# Fitting a nanobody to the helices of a sigma factor

A single tryptophan stands out at this binding site, on a mostly helical surface where aromatic and aliphatic side chains mix with charged ones. The target is an ECF-subfamily sigma-24 subunit of RNA polymerase from Sphingobacteriaceae, and the binder is a nanobody. Every structure and every effect on binding here is computed by a prediction model rather than measured.

Target sequence: MREQSAWDDRSMWDGLVDGQQGAFTALVRRYTDTLYDYGMRLCTDEELVKDCVQEVFLFIWRRRQYLQQPVSLKFYLMKAVRNKIGRELPKWQMKEQLQESEYQFPDFFIELDEQTATPPAVRKRLKSYIDQLSPRQREILYLRFYEGLRQQKIAEMMNLNHQSVYNLLRGALVALKKKVDYETLIAYWCFFFVLLFFS

Starting nanobody: QVQLVETGGGLVQPGGSLKLSCAASGSLGDFILTGWYRQAPGKQRELVATMFLNGKTYSEDSVKGRFTISRDNAKNTVYLQMNSLKPEDTAVYYCNAVRGFFFGGQYWGQGTQVTVSS

Here is the predicted structure of the unmutated complex.
Amino acid sequence: MREQSAWDDRSMWDGLVDGQQGAFTALVRRYTDTLYDYGMRLCTDEELVKDCVQEVFLFIWRRRQYLQQPVSLKFYLMKAVRNKIGRELPKWQMKEQLQESEYQFPDFFIELDEQTATPPAVRKRLKSYIDQLSPRQREILYLRFYEGLRQQKIAEMMNLNHQSVYNLLRGALVALKKKVDYETLIAYWCFFFVLLFFS
Amino acid sequence: QVQLVETGGGLVQPGGSLKLSCAASGSLGDFILTGWYRQAPGKQRELVATMFLNGKTYSEDSVKGRFTISRDNAKNTVYLQMNSLKPEDTAVYYCNAVRGFFFGGQYWGQGTQVTVSS
């Protein structure tokens, strides 16, 4: 099945709808770990996250003839997992998103740090700055930097209006700018340049 | 390393039943998908029925209502109960398992022959 990894997302979706062999299995193999990793950042209940990921794939299978082909399959799947996790948490969350007390969205410092050859002391300082942000601010930075989503897509993902995403992002950047020292700025220049440039 | 061993194939009359078994050398809890494919002479291998780790299943339309997938976690075995068999169900049936949630992989059994003939 290694050659099945040559499916792009569009051909995979077309194969799913047309009943081509292996398209659904390829979908599951390609996205399971990504969805699990994102889900575990939202919720620490491993069994709940695994179930939600599986239910998203099953929903797609059952509805494949009715669903329109998404522009971004990865975005669609991540949003579906996020929404499914939100529905499985306690009812006092109503129609709103995950509450702060129930998700912690750990900082993405490890993923960012793996892209640089940064001294341990600088890494520790950056982590301390990011840890001071709210979980929503950390998720917004993750979606913006690691996943590359624009603010409008972040708003859609998190069920927030565009102004709320802007305010949370600006608040995060202002807070980081006040605390980031010169050595940290240079070490993570690509990260901070992208964030400052797009804010 | 995972090994999958199918048993239960054979010759059966139209309308009859067979139950296939697939014994896994590892825990079924390691696989997001386990299930069955088949390949008839001169045809491509096709999905029959597959089960997610959470127990939910999906199958090809042509076997709905006639074939049922199940499992026994204690025996690390997946079953395919085949009822109301037709000549077009004649094929080699393969067990399939897909590892997920860490370092994906796909595994196949050697296959077991099912022949439905009058």

Numbering runs sequentially along each chain, without an antibody scheme, and all mutations are in the binder. At the start, the binder's CDR2 lays F52 and Y58 on a hydrophobic patch formed by target F24, F57, L58 and W61. Its CDR3 sets F101 and F102 against target Y36.

## 1. I32L/V98Y/Q106E

Q: Weaker or stronger: the binder with I32L/V98Y/Q106E?

A: Stronger, by prediction, and it becomes the best design so far. In CDR3, E106 adds a salt bridge to target R29 where glutamine only packed, and Y98 rests against that arginine as valine did. In CDR1, L32 keeps target V28, T32 and Q54 but leaves F57. The charge pair is a plausible source of the gain, though the three mutations arrive together.

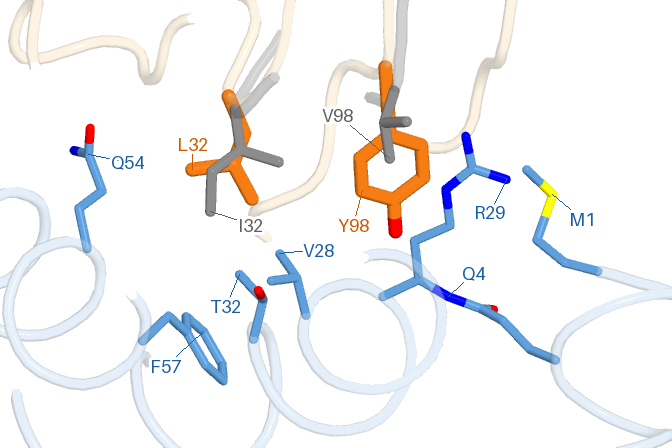
I32L and V98Y, with old side chains gray and new ones orange, beside target V28, R29, T32, Q54 and F57 in blue. In every panel, a dashed line is a polar contact in that particular model; the text counts only contacts that most of the models share.

## 2. K56F/Y98L/F101I

Q: What happens to binding when the nanobody carries K56F/Y98L/F101I?

A: Predicted binding deteriorates sharply, and no reliable pose emerges. K56 in CDR2 had paired with target E55, Y98 had met target R29, and F101 had nestled among target T32, Y36, K50 and V53. Isoleucine may fill that space poorly, but any of the three mutations could be responsible.

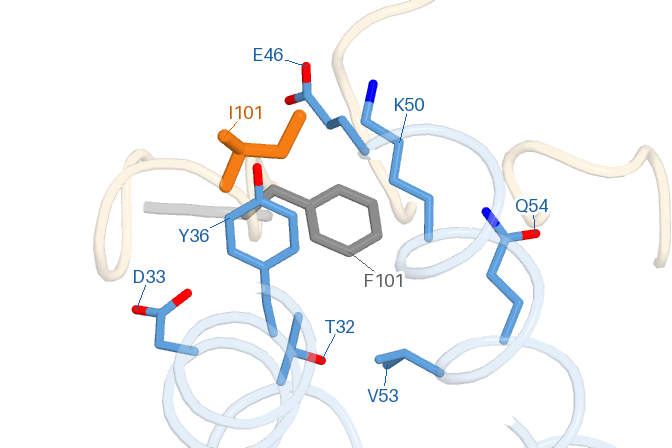
F101I among target T32, D33, Y36, K50, V53 and Q54.

## 3. Y58R/N96E/F102M

Q: Assuming Y58R/N96E/F102M were built, would it beat the best design so far?

A: Probably not; it is predicted to fall short. E96 in CDR3 gains a salt bridge to target R29. However, R58 loses tyrosine's hydrogen bond to target T25, and M102 no longer reaches target D37. The added charge pair apparently cannot pay for the other changes.

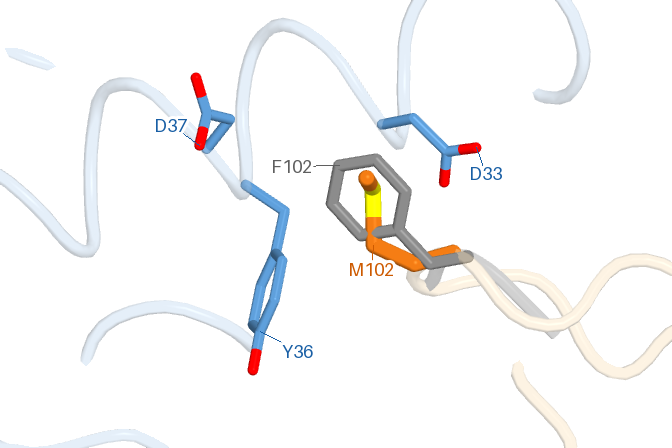
F102M beside target D33, Y36 and D37.

## 4. L32R/L53V

Q: What's the verdict on L32R/L53V?

A: Unfavourable, with much weaker predicted binding and no dependable placement. Arginine brings a long, charged side chain to where leucine lay against target V28, T32 and Q54, which may be costly. L53 in CDR2 had a backbone hydrogen bond to target Q54, and a β-branched valine might disturb its geometry.

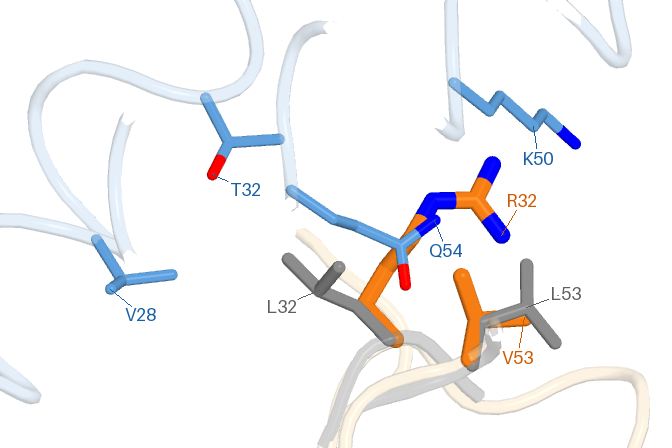
L32R and L53V laid onto the earlier pose, near target V28, T32, K50 and Q54.

## 5. L53T/N54W

Q: Is the binder weaker or stronger with L53T/N54W?

A: Far weaker in the prediction, which cannot settle on a pose. N54 in CDR2 had hydrogen-bonded to target D51 and E55, with a backbone bond to Q54 as well. A bulky indole is unlikely to reproduce that compact polar network, although T53 may share the blame.

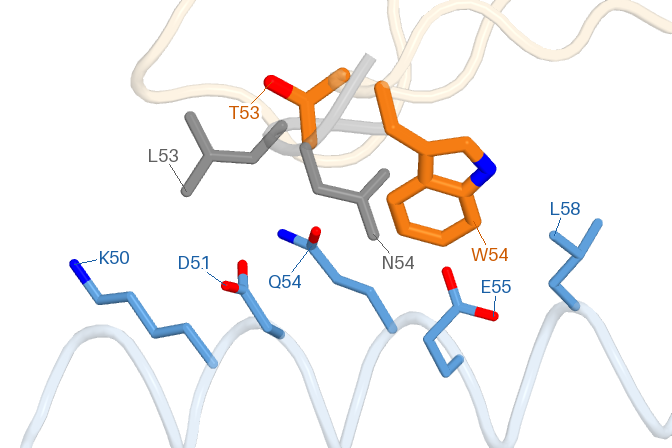
N54W and L53T near target K50, D51, Q54, E55 and L58.

## 6. F102Y/E106G

Q: How does binding respond to F102Y/E106G?

A: It is expected to deteriorate greatly, and the pose becomes uncertain. Glycine removes the side chain that paired with target R29, while tyrosine adds a hydroxyl to a ring that lay against target D33, Y36 and D37. This variant cannot separate the two effects.

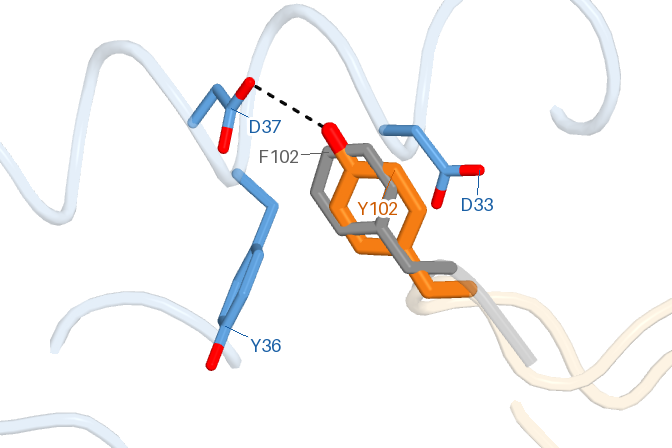
F102Y next to target D33, Y36 and D37.

## 7. L32Q

Q: If L32Q were made, would it outbind the best design so far?

A: Probably not; its computed binding is weaker. Glutamine still touches target V28 and T32 and even hydrogen-bonds to the latter. But it lets go of target Q54, and binder N54 loses its backbone bond to that residue too. This spot seems to suit a nonpolar side chain better.

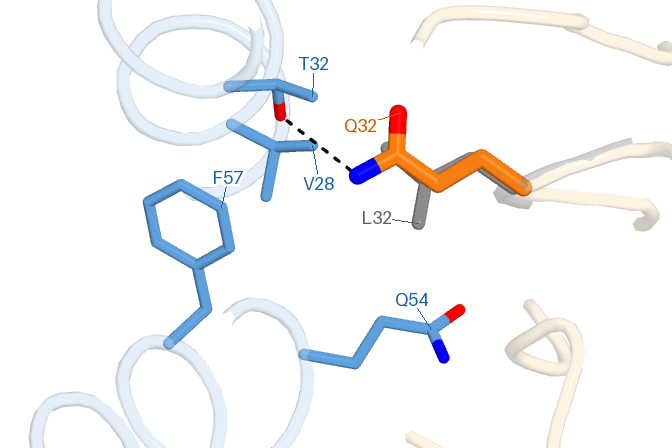
L32Q with target V28, T32, Q54 and F57.

## 8. E106Q

Q: And the verdict on E106Q?

A: Unfavourable: predicted binding falls steeply, leaving no trustworthy pose. Glutamine is about the size of glutamate but uncharged, so this single mutation points to the salt bridge with target R29. The starting nanobody does dock with Q106, however, and the contacts do not explain why returning to it costs so much.

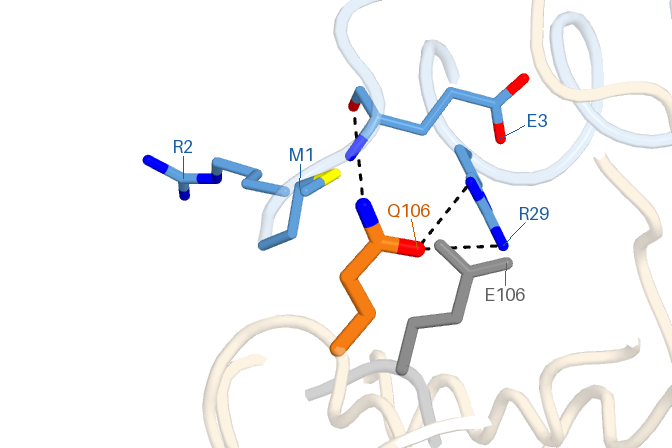
E106Q near target R29, M1, R2 and E3.

## 9. L33I/Y58T/F101M

Q: Weaker or stronger: L33I/Y58T/F101M?

A: Much weaker, as modelled, with no convincing placement. L33 in CDR1 had touched target V28, Y58 had covered target F24 and W61, and F101 had sat between target Y36 and V53. Giving up two rings probably removes too much packing, though no single mutation is isolated.

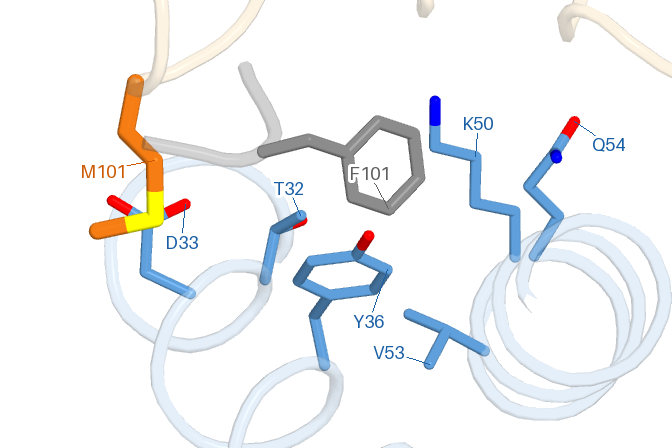
F101M laid onto the earlier pose, among target T32, D33, Y36, K50, V53 and Q54.

## 10. F102R/F103G

Q: What happens to binding when CDR3 carries F102R/F103G?

A: Predicted binding improves, and both mutations are carried forward. R102 preserves the backbone hydrogen bond to target D33 and the packing against D33, Y36 and D37, and adds a salt bridge to target D37. Arginine looks well suited to this acidic patch. Position 103 has no lasting target contact before or after, yet glycine could help by changing how the loop bends.

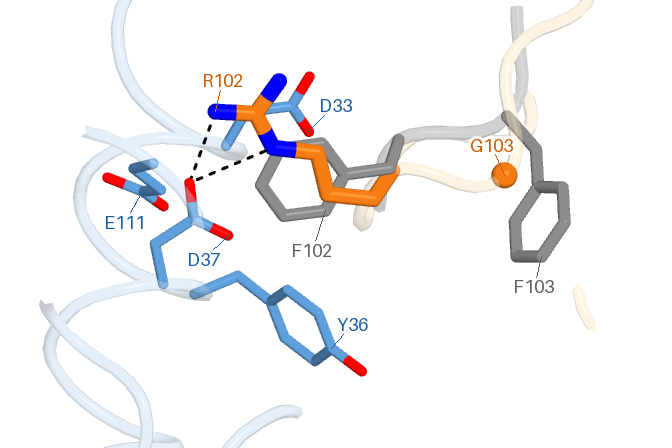
F102R and F103G with target D33, Y36, D37 and E111.

## 11. N54Y/Y98R

Q: Would N54Y/Y98R, once built, beat the best design so far?

A: Probably not; it is predicted to fall far short, without a clear pose. Tyrosine may crowd the space where N54 bonded to target Q54 and E55. R98 also puts a positive charge where a ring lay against target R29, inviting repulsion.

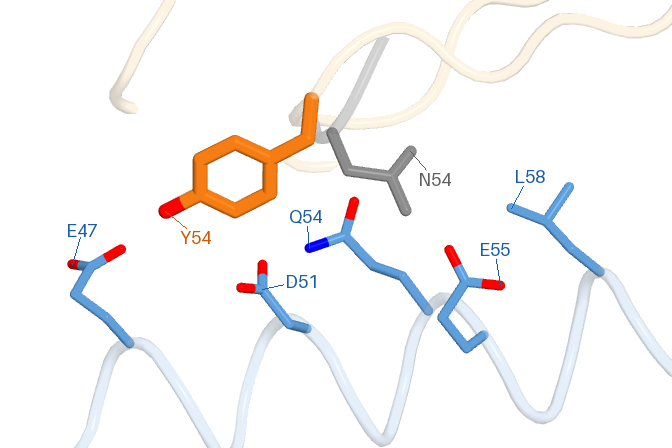
N54Y laid onto the earlier pose, near target D51, Q54, E55 and L58.

## 12. E106D

Q: What's the verdict on E106D?

A: Neutral. Predicted binding is about unchanged, and E106 stays. Aspartate is one carbon shorter but still forms the salt bridge to target R29. Taken with E106Q, this suggests that charge matters more here than length.

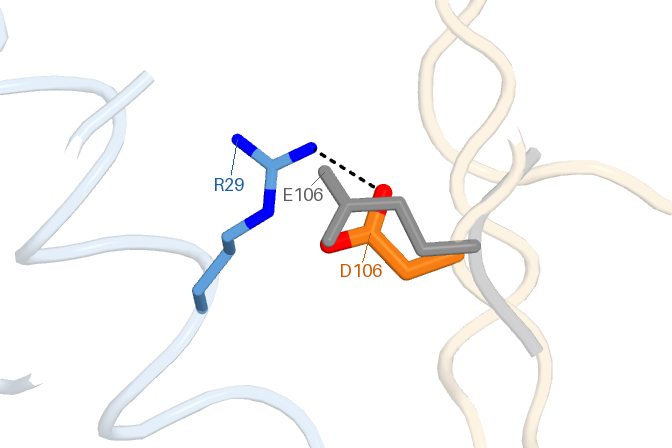
E106D beside target R29.

## 13. Y58I/G100Y/E106I

Q: Does Y58I/G100Y/E106I make the binder weaker or stronger?

A: Far weaker, by prediction, and the pose shifts. I58 keeps target F24 and W61 and adds L58, while Y100 in CDR3 finds new packing against target T32 and K50. But I106 can only lean on target R29, and binder F101 slips off target V53. The missing salt bridge is a likely contributor, given E106Q.

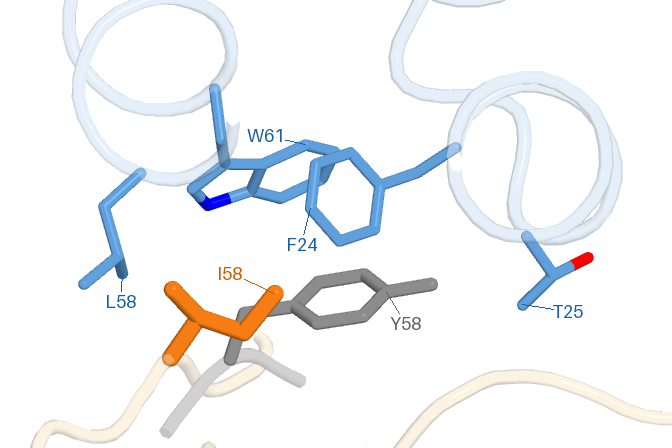
Y58I with target F24, T25, L58 and W61.

## 14. K56G

Q: What becomes of binding when CDR2 carries K56G?

A: It is predicted to improve, making this the best design so far. Lysine had paired with target E55 and packed against L58, but it also sat near the positive target R62. Glycine gives up that pairing and only grazes the surface, while binder N54 and Y58 regain hydrogen bonds to target D51 and T25, respectively. Less repulsion or a freer backbone may let the loop settle.

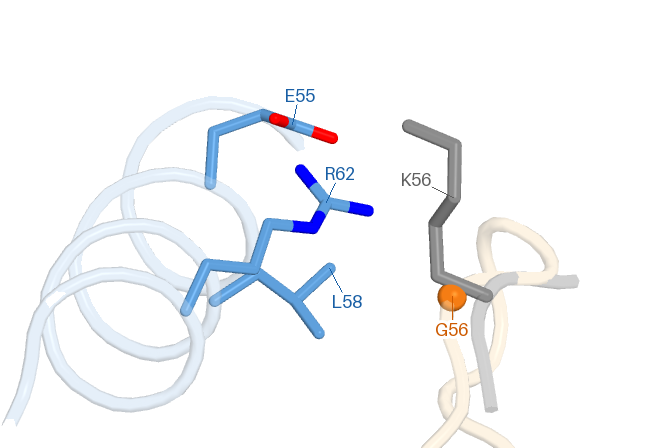
K56G near target E55, L58 and R62.

## 15. R102F

Q: Assuming R102F were built, would it beat the best design so far?

A: Probably not; they are predicted to be about even, so R102 remains. Phenylalanine keeps the packing and the backbone bond, losing only the salt bridge to target D37. That bridge therefore seems to add little here, and F103G may have contributed to the gain in variant 10.

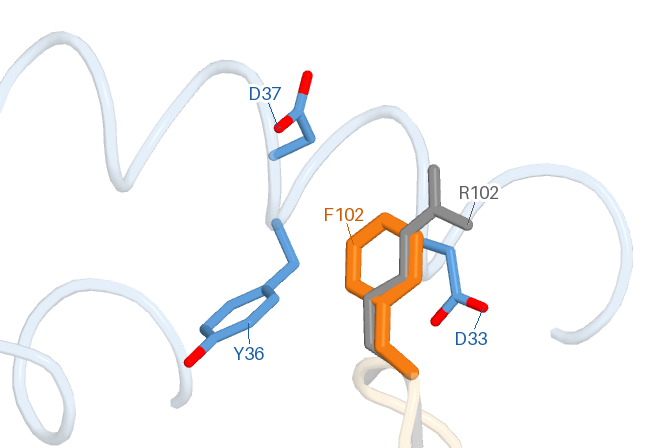
R102F beside target D33, Y36 and D37.

## 16. N54P/Y98R

Q: How should we judge N54P/Y98R?

A: Unfavourably: modelled binding is far weaker, and no firm pose appears. Proline restricts the backbone and cannot supply asparagine's hydrogen bonds to target D51 and E55. R98 may again repel target R29, but since both variants carrying it also replace N54, its own cost is unknown.

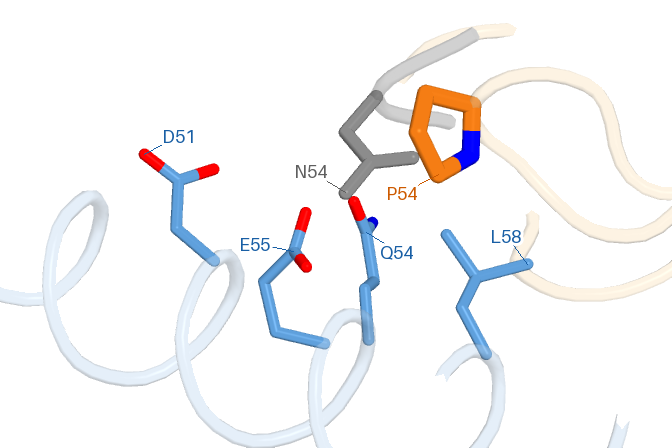
N54P with target D51, Q54, E55 and L58.

## 17. L32I/S59R

Q: Weaker or stronger: the binder with L32I/S59R?

A: Weaker, according to the prediction. I32 adds packing against target V28 and F57, and binder L33 also picks up V28. R59 in CDR2 only brushes target W61, as serine did. These contacts do not explain the decline.

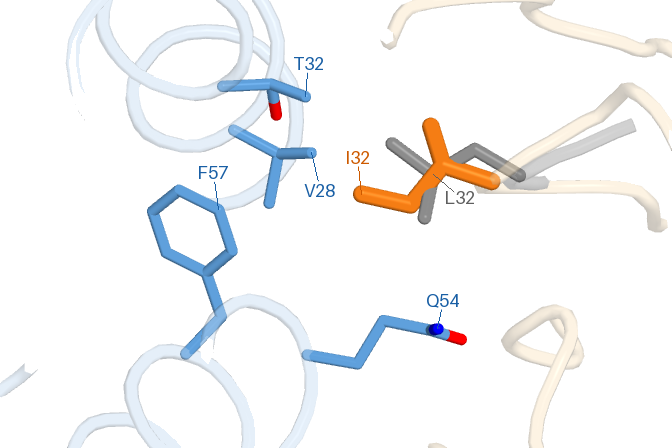
L32I among target V28, T32, Q54 and F57.

## 18. N54V/T57I/G100R

Q: What happens to binding with N54V/T57I/G100R?

A: It is predicted to deteriorate badly, with the pose left unresolved. Valine is close to asparagine in size but has no polar group to offer target D51 and E55. Binder T57 and G100 had scarcely met the target, though bulkier replacements could distort their loops.

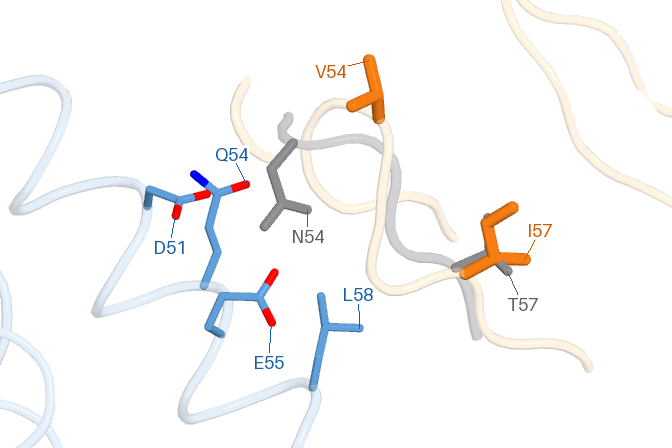
N54V and T57I laid onto the earlier pose, near target D51, Q54, E55 and L58.

## What this target wants

The best design overall is variant 14, which carries I32L/K56G/V98Y/F102R/F103G/Q106E relative to the start. It is predicted to bind far better than the starting nanobody, and its interface is modelled with confidence.

Final sequence: QVQLVETGGGLVQPGGSLKLSCAASGSLGDFLLTGWYRQAPGKQRELVATMFLNGGTYSEDSVKGRFTISRDNAKNTVYLQMNSLKPEDTAVYYCNAYRGFRGGGEYWGQGTQVTVSS

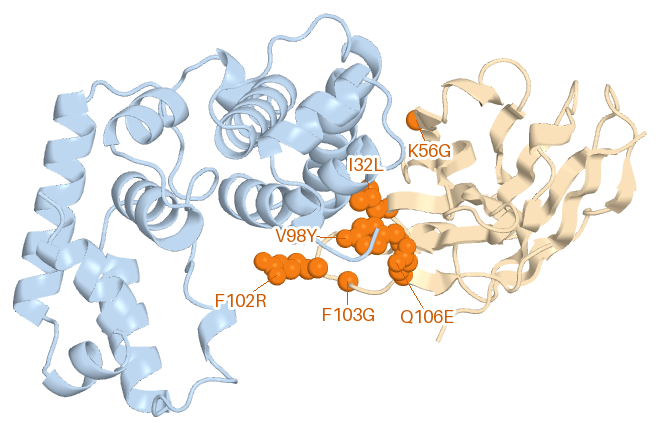
The final complex, with the target pale blue, the binder pale orange and the side chains that differ from the start as orange spheres.

The predictions most clearly favour an acid at binder position 106, either glutamate or aspartate, facing target R29. Binder N96 and Y98 surround the same arginine. They also favour leucine over glutamine at binder position 32, and glycine over lysine at 56, near target R62.

Aromatic rings carry much of the modelled packing: binder F52 and Y58 on the hydrophobic patch around target F24, and binder F101 between target Y36 and V53. Binder N54 supplies a small polar link to target D51, Q54 and E55. Keeping all four is the cautious reading, since F52 is never varied and the others are replaced only alongside further mutations, always with weaker predicted binding. Binder position 102 accepts arginine or phenylalanine about equally.

The predictions argue against removing the charge at binder position 106 and, less certainly, against arginine at 32 or 98. They also favour judging each salt bridge by its surroundings: the one from position 106 appears crucial, the one from 102 dispensable, and the one from 56 worth giving up.